User: The target is ATP synthase subunit delta from Betaproteobacteria, possibly just one domain of it: MAELITVARPYAEAVYSLATEQGKLDQWSDALSWLAAMVNNPDLAQVVTNPKHTAQEVEALMLDVLGSRGNDDVKRFIAALIENARLTLLPEIAAQFELLKAQSENIVDALVESAFALSDEQKAELTNTLSKKYGKAVRLDVRENADLIGGVRVSVGDDVIDASVRGKLQAMAASLKN

The starting design is a 69-residue minibinder: MSEEELEFEKELFLKYLGPSIKKTKNFKENLKDNYIEVTGSLEGFEEIANLIVRDIEGFFDDMVRRVYQ

Predicted complex (target, then binder):
């Protein structure tokens, strides 16, 4: 059991990384769910793991069951698992993929513009401060922007927190023109 | 803007403005150029520049008062 978890991990991480890059986490989640179900089903498992069937026969069956869920990347993934005799890992691969997907749903990206170069300590402190505000893990993308004059401007999704001198001057100027 | 949002903005402002001033050469000249660009004149510039350097919290509070009164 511990060996299955350990051997499955690189496959789950590889699929997760690909799905993230493609923006197809939901599609891969659905495909993996069906693949795991095939391996968990006693009747289908007997066909899928039977040494009498060629790799091509097993792959064709699995793609047939998947239907539209079986795109080129899913096909290559199945082929790699068959080649390495790893189809029985699919339930564990799917479970680990879902854990990774769930973790990503608790992370927000923050764009930080700073009038000066932030030290690593300042970046870590800002990450903590933002994480407390949003109740989520935060990934910083820090960019220097001297036009701010001083301070920082932080963007998290649709939220903008402008704690810069330029922002204060612009707000003052706008209120005067009204 | 809610009081909570304003207090969070103030926390960031106080924490990151001081290091900006220390690390920016010609901070007052840069401020002056941007002040003219944003406001269209130098009226009040010396008062604001001195307040930023001397009392960052006072500057923040003054700007909030001018905008939200």
């Amino acid at each position: 059991m511990a060996e299955l978890i350990t051997v499955a991990r690189p496959y789950a991480e590889a699929v997760y990384s690909l799905a993230t890059e493609q923006g197809k986490l939901d599609q891969w989640s659905d495909a993996l769910s069906w693949l795991a179900a095939m391996v968990n089903n006693p009747d289908l498992a007997q066909v899928v793991t039977n040494p009498k069937h060629t790799a091509q026969e097993v792959e064709a069956l699995m793609l047939d069951v998947l239907g539209s869920r079986g795109n080129d990347d899913v096909k290559r993934f199945i082929a790699a698992l068959i080649e390495n005799a790893r189809l029985t890992l699919l339930p564990e691969i799917a479970a680990q993929f879902e854990l990774l997907k769930a973790q990503s749903e608790n992370i927000v990206d923050a764009l930080v513009e700073s009038a000066f170069a932030l030290s690593d300590e300042q970046k870590a402190e800002l990450t903590n401060t933002l994480s407390k505000k949003y109740g989520k893990a935060v990934r910083l993308d820090v960019r220097e922007n001297a036009d701010l004059i001083g301070g920082v401007r932080v963007s998290v999704g649709d939220d903008v927190i402008d704690a810069s001198v330029r922002g204060k001057l612009q707000a003052m100027a706008a209120s005067l023109k009204n | 803007m809610s009081e909570e949002e304003l207090e969070f903005e103030k926390e960031l402002f106080l924490k990151y403005l001081g290091p900006s001033i220390k690390k920016t050469k010609n901070f007052k000249e840069n401020l002056k150029d941007n002040y003219i660009e944003v406001t269209g004149s130098l009226e009040g510039f010396e008062e604001i520049a001195n307040l930023i350097v001397r009392d960052i919290e006072g500057f923040f509070d003054d700007m909030v008062r001018r905008v939200y009164q």

Where do they meet?

Reply: All structures and outcomes here come from prediction, not measurement. Residues numbered above 100 belong to the target, and the rest to the binder. Binder helix 1 lies across a largely nonpolar surface that includes Phe116, Leu126, Val152, Ile161 and Val165. Helix 2 meets the loop residue Ile149 and, along with helices 3 and 4, the target helix bearing Arg166, Lys168, Leu169 and Met172. Each candidate is compared with the template, the best design so far.

User: What happens with Y16W and F27W?

Reply: Tyr16 in helix 1 rests against target Phe116, Leu118, Leu126 and Val152 and hydrogen-bonds to the Gln122 backbone, while Phe27 in helix 2 touches Ile149. The candidate ranks lower. Trp16 keeps those packing partners but loses the hydrogen bond, and Trp27 only grazes Ile149. Losing the tyrosine hydroxyl may matter, though either substitution could be responsible.

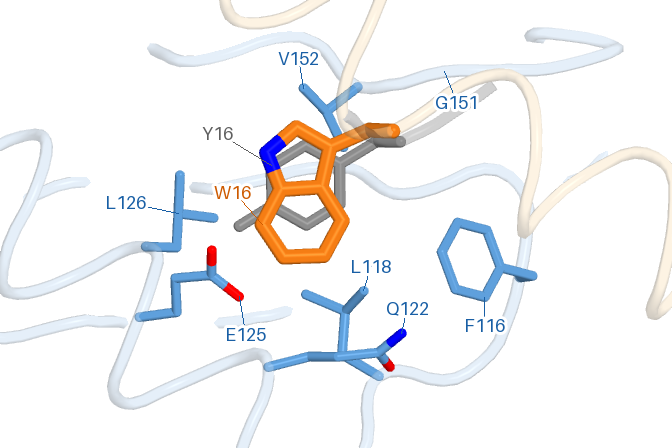
Y16W, with the old side chain gray, the new one orange and target residues, including Phe116, Gln122 and Leu126, blue. Here and below, any dashes link polar atoms that lie close in one sampled model; some don't hold up in repeat predictions, and the text doesn't count them.

User: And N34W with I52Y?

Reply: Asn34 in helix 2 touches target Ile149 and hydrogen-bonds to Arg166; Ile52 in helix 3 just brushes Val165. This pair comes out behind in the prediction. Trp34 trades the hydrogen bond for contact with Leu169, and Tyr52 finds no consistent partner. Binder Leu17 and Leu31 lose their packing, suggesting that one or both rings disturb the fit.

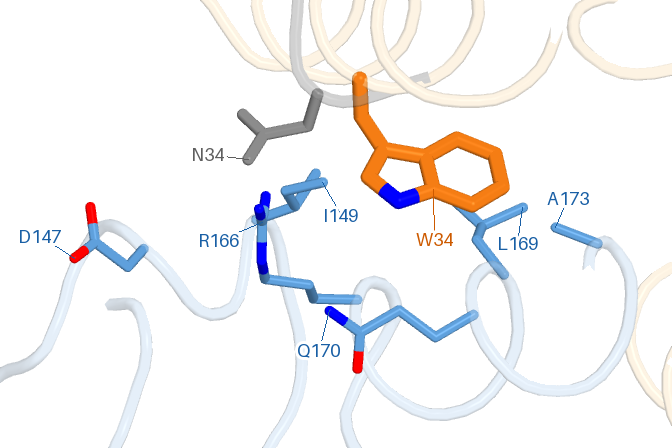
N34W beside target Ile149, Arg166 and Leu169.

User: What does V38L do?

Reply: Val38 in helix 2 sits against target Leu169 and Gln170. The substitution is expected to enhance affinity, and it enters the template. Leucine has the same partners, while binder Tyr35 loses Leu169. A longer nonpolar side chain may fill the space better, but the contacts alone do not explain the gain.

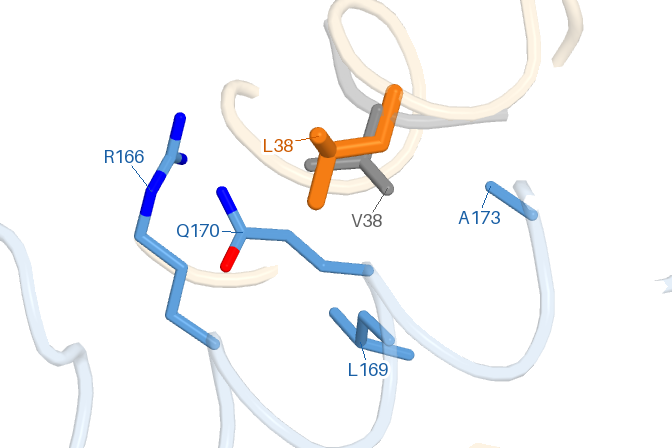
V38L beside target Leu169 and Gln170.

User: How about F27I and R66H?

Reply: Phe27 leans on target Ile149, and Arg66 in helix 4 on Met172. The candidate is far inferior by the score. Ile27 hardly reaches Ile149, while His66 keeps Met172 and adds a backbone hydrogen bond with Ser175. Binder Tyr16 and Pro19 both lose Phe116, so poorer seating of helix 1 may contribute, though neither substitution can be singled out.

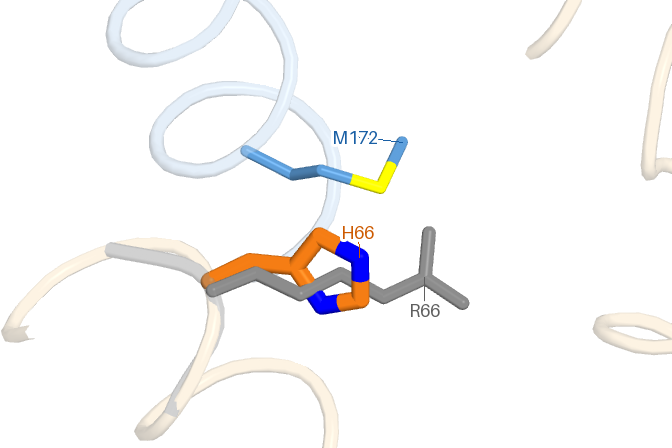
R66H beside target Met172.

User: What about T24I?

Reply: Thr24, in the loop after helix 1, makes only glancing contact with target Ala115. The candidate ranks far lower, and the binder can no longer be placed reliably. So faint a contact does not explain this; perhaps the small, polar threonine supports the binder's own turn.

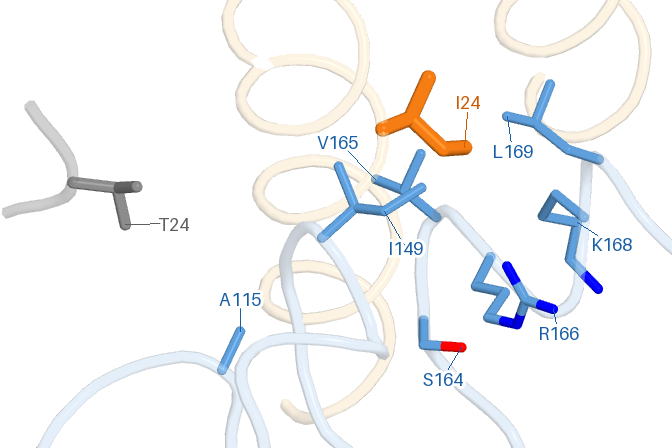
T24I laid onto the template's pose, with target Ala115, Ile149 and Val165.

User: And E37Q together with L38K?

Reply: In helix 2, Glu37 forms a salt bridge with target Arg166, and Leu38 touches Leu169 and Gln170. The pair is expected to reduce affinity greatly, and no dependable binding arrangement emerges. Removing a negative charge and adding a positive one near Arg166 is plausibly unfavorable, as is putting lysine against nonpolar Leu169.

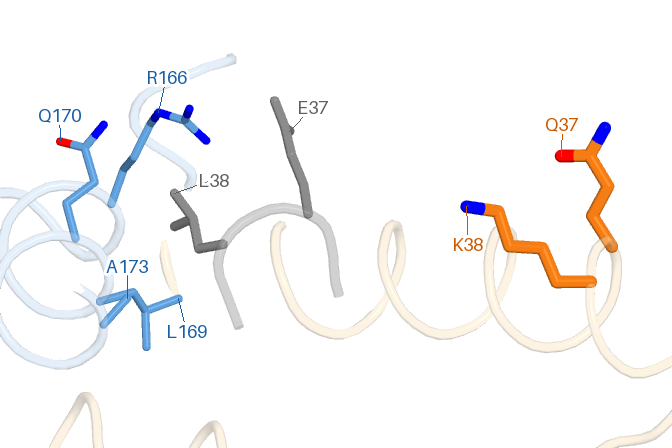
E37Q and L38K laid onto the template's pose, near target Arg166, Leu169 and Gln170.

User: What comes of L17V and R66K?

Reply: Leu17 in helix 1 contacts target Gly150 and Val165, and Arg66 contacts Met172. This candidate comes out ahead in the prediction, so both substitutions join the template. Val17 touches only Val165, and Lys66 retains Met172. Binder Tyr16 now reaches Gly151, and Ile52 settles against Val165. The smaller valine may let its neighbors approach, though this pair cannot assign the credit.

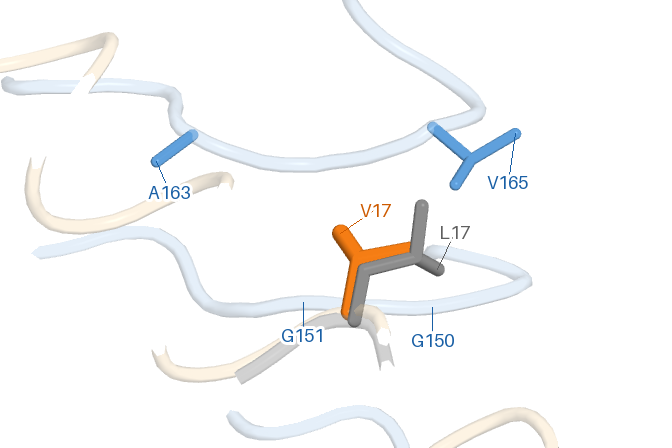
L17V beside target Gly150, Gly151 and Val165.

User: How do K23S and M63G fare?

Reply: Lys23 in helix 1 lies against target Phe116, and Met63 in helix 4 against Lys168 and Met172. The candidate comes out far behind in the prediction. Neither new residue holds a lasting contact, and binder Glu9 loses its salt bridge to Lys168. Both substitutions remove packing surface, and glycine may also destabilize its helix.

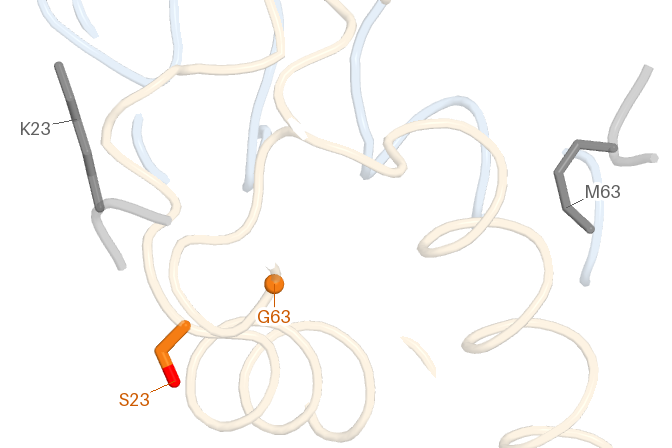
K23S and M63G, with the old binder laid onto the new pose.

User: What about L12V with L31I?

Reply: Leu12 in helix 1 skims a patch including target Leu126, Val154, Ile161 and Ala163; Leu31 in helix 2 touches Ile149. The pair is inferior by the score. Val12 contacts Ala163 and Ile31 keeps Ile149, but binder Glu9 loses Ala163 and Phe13 loses Val165. Both new side chains branch close to the backbone, which may suit these helical positions less well.

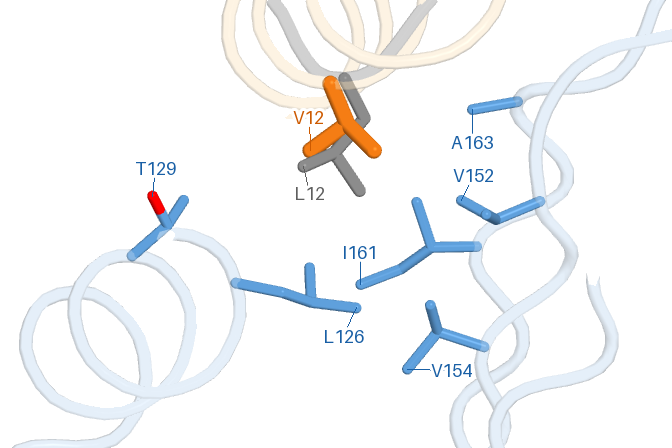
L12V among target Leu126, Val154, Ile161 and Ala163.

User: And V17M?

Reply: Val17 touches only target Val165. Methionine is expected to reduce affinity. It reaches Gly150 as well, but binder Tyr16 loses Leu118, Phe13 loses Lys168, and Lys15 loses a hydrogen bond to Thr129. The longer side chain probably nudges helix 1 out of position.

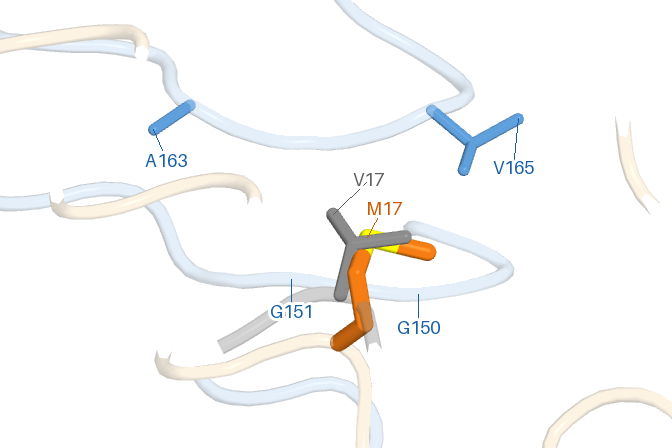
V17M beside target Gly150 and Val165.

User: What does Y16L do?

Reply: In this template, Tyr16 contacts target Phe116, Leu118, Leu126, Gly151 and Val152, and hydrogen-bonds to the backbone at Gln122 and Leu126. The candidate ranks lower. Leucine retains only Val152. As tryptophan also lacks the hydrogen bonding, this pocket seems to favor an aromatic ring tipped with a hydroxyl.

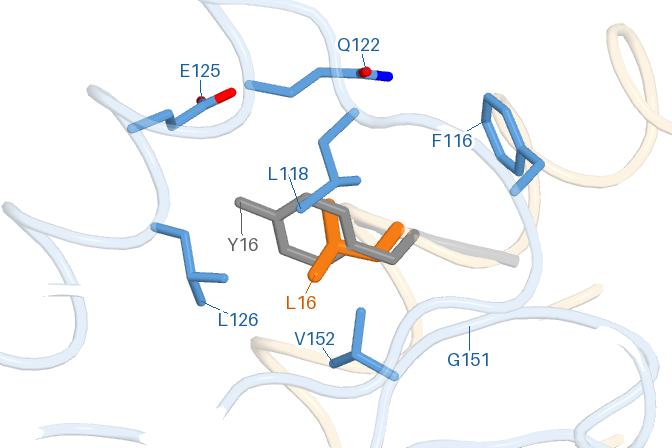
Y16L among target Phe116, Leu118, Leu126 and Val152.

User: How about N34A and I52L?

Reply: Asn34 touches target Ile149 and hydrogen-bonds to Arg166, while Ile52 rests on Val165. This candidate is superior by the score and becomes the template. Ala34 keeps Ile149 without the hydrogen bond, Leu52 keeps Val165, and binder Lys15 gains packing against Glu125. Alanine and leucine both favor helices more than the residues they replace, which may help, but their effects are not separated.

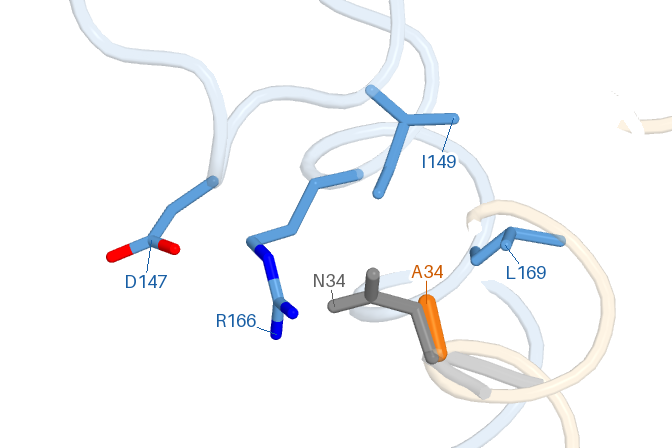
N34A beside target Ile149 and Arg166.

User: What happens with A34F?

Reply: Ala34 contacts just target Ile149. The candidate ranks about the same, so the template keeps alanine. Phe34 adds Arg166, Leu169 and Gln170, but binder Glu37 loses its salt bridge to Arg166 and Ile48 loses Met172. The gains and losses may cancel.

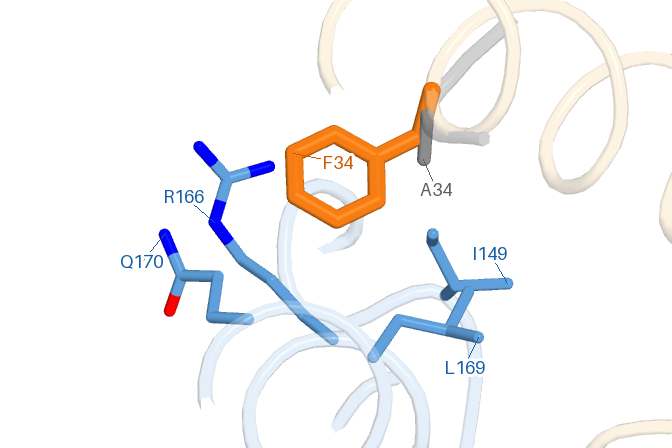
A34F among target Ile149, Arg166, Leu169 and Gln170.

User: And M63F?

Reply: Met63 lies against target Lys168 and Met172. The prediction comes out about level, and methionine stays. Phe63 keeps both partners, while Met172 gains binder Phe59 and Val67 and loses Ile48. Either large nonpolar side chain seems able to cover this surface.

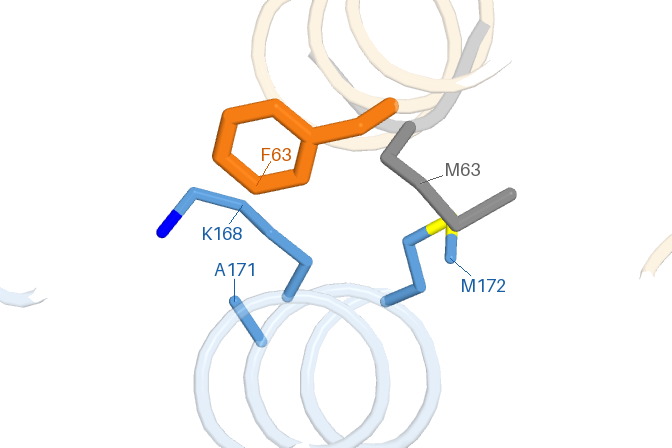
M63F beside target Lys168, Ala171 and Met172.

User: What about V17L?

Reply: Val17 still rests on target Val165. Restoring the original leucine is expected to reduce affinity. It regains Gly150, while binder Tyr16 loses Gly151. This isolates position 17 and agrees with the methionine result: a longer side chain touches more of the target itself, but apparently at its neighbors' expense.

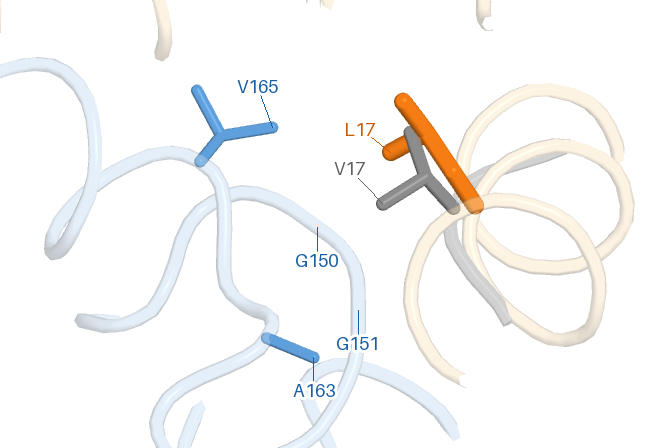
V17L beside target Gly150, Gly151 and Val165.

User: How do E9F and L31R fare?

Reply: Glu9 in helix 1 lies along target Ile161, Asp162 and Ala163 and forms a salt bridge with Lys168; Leu31 touches Ile149. The candidate ranks far lower, with a placement too uncertain to give contacts. Removing the charge pair could be costly, as could setting arginine against nonpolar Ile149.

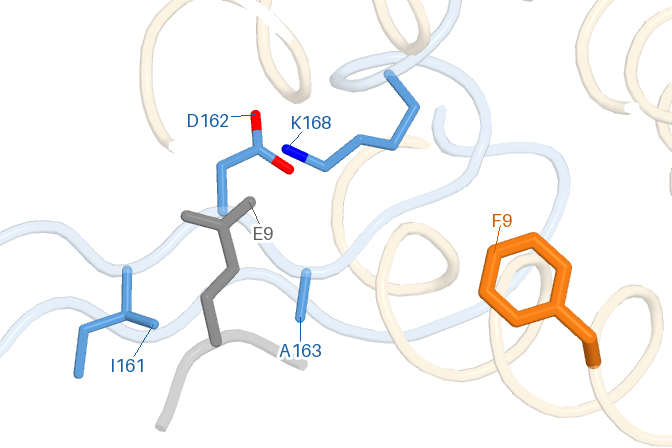
E9F laid onto the template's pose, near target Ile161, Asp162, Ala163 and Lys168.

User: And L38F?

Reply: Leu38 contacts target Leu169 and Gln170. Predicted affinity is about unchanged, so leucine stays. Phe38 keeps both and adds Arg166, while binder Tyr16 loses its hydrogen bond to the Leu126 backbone. There appears to be room for a ring, but no advantage over leucine.

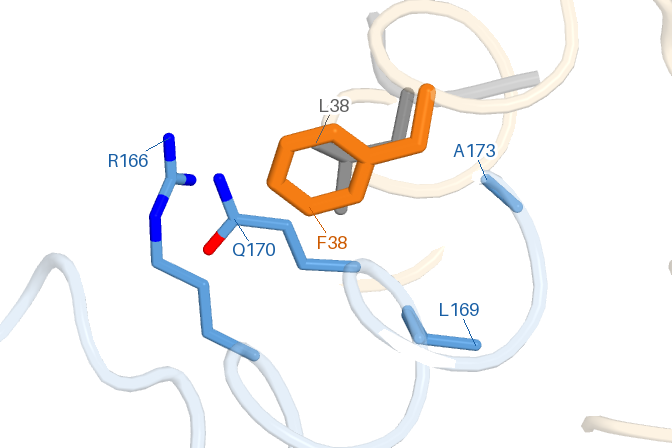
L38F beside target Arg166, Leu169 and Gln170.

User: Which design is best overall?

Reply: The template carrying L17V, N34A, V38L, I52L and R66K, which ranks far higher than the start and has a confidently predicted interface: MSEEELEFEKELFLKYVGPSIKKTKNFKENLKDAYIELTGSLEGFEEIANLLVRDIEGFFDDMVRKVYQ

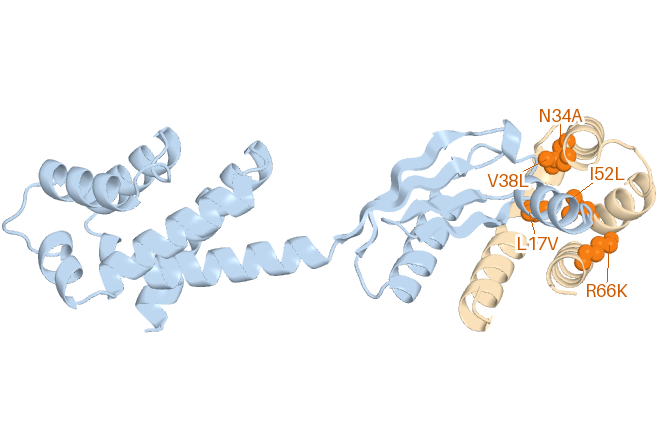
The whole final complex, with the target pale blue, the binder pale orange and side chains that differ from the start as orange spheres.

User: So what does this target want from a binder?

Reply: On helix 1, the predictions favor tyrosine at 16, packing around target Phe116 and Leu126 while hydrogen-bonding to the backbone, and compact valine at 17 against Val165. Binder Phe8, Phe13 and Ser20 also carry the modelled interface, though no candidate varies them.

Along the target helix, they favor leucine or phenylalanine at 38 against Leu169, and methionine or phenylalanine at 63 against Lys168 and Met172. Ala34 and Leu52 are favored as a pair, while Lys66 has no demonstrated benefit of its own. The best design also keeps nonpolar Phe27 and Leu31 on Ile149, and acidic Glu9 and Glu37 opposite Lys168 and Arg166.

The predictions argue against longer side chains at 17, leucine at 16 and isoleucine at loop position 24. Less certainly, since the evidence comes from paired substitutions, they disfavor removing those acids, placing positive charges at 31 or 38, replacing Phe27, and trimming Lys23 and Met63. They favor side chains that fit while preserving their neighbors' contacts over those that simply touch more of the target.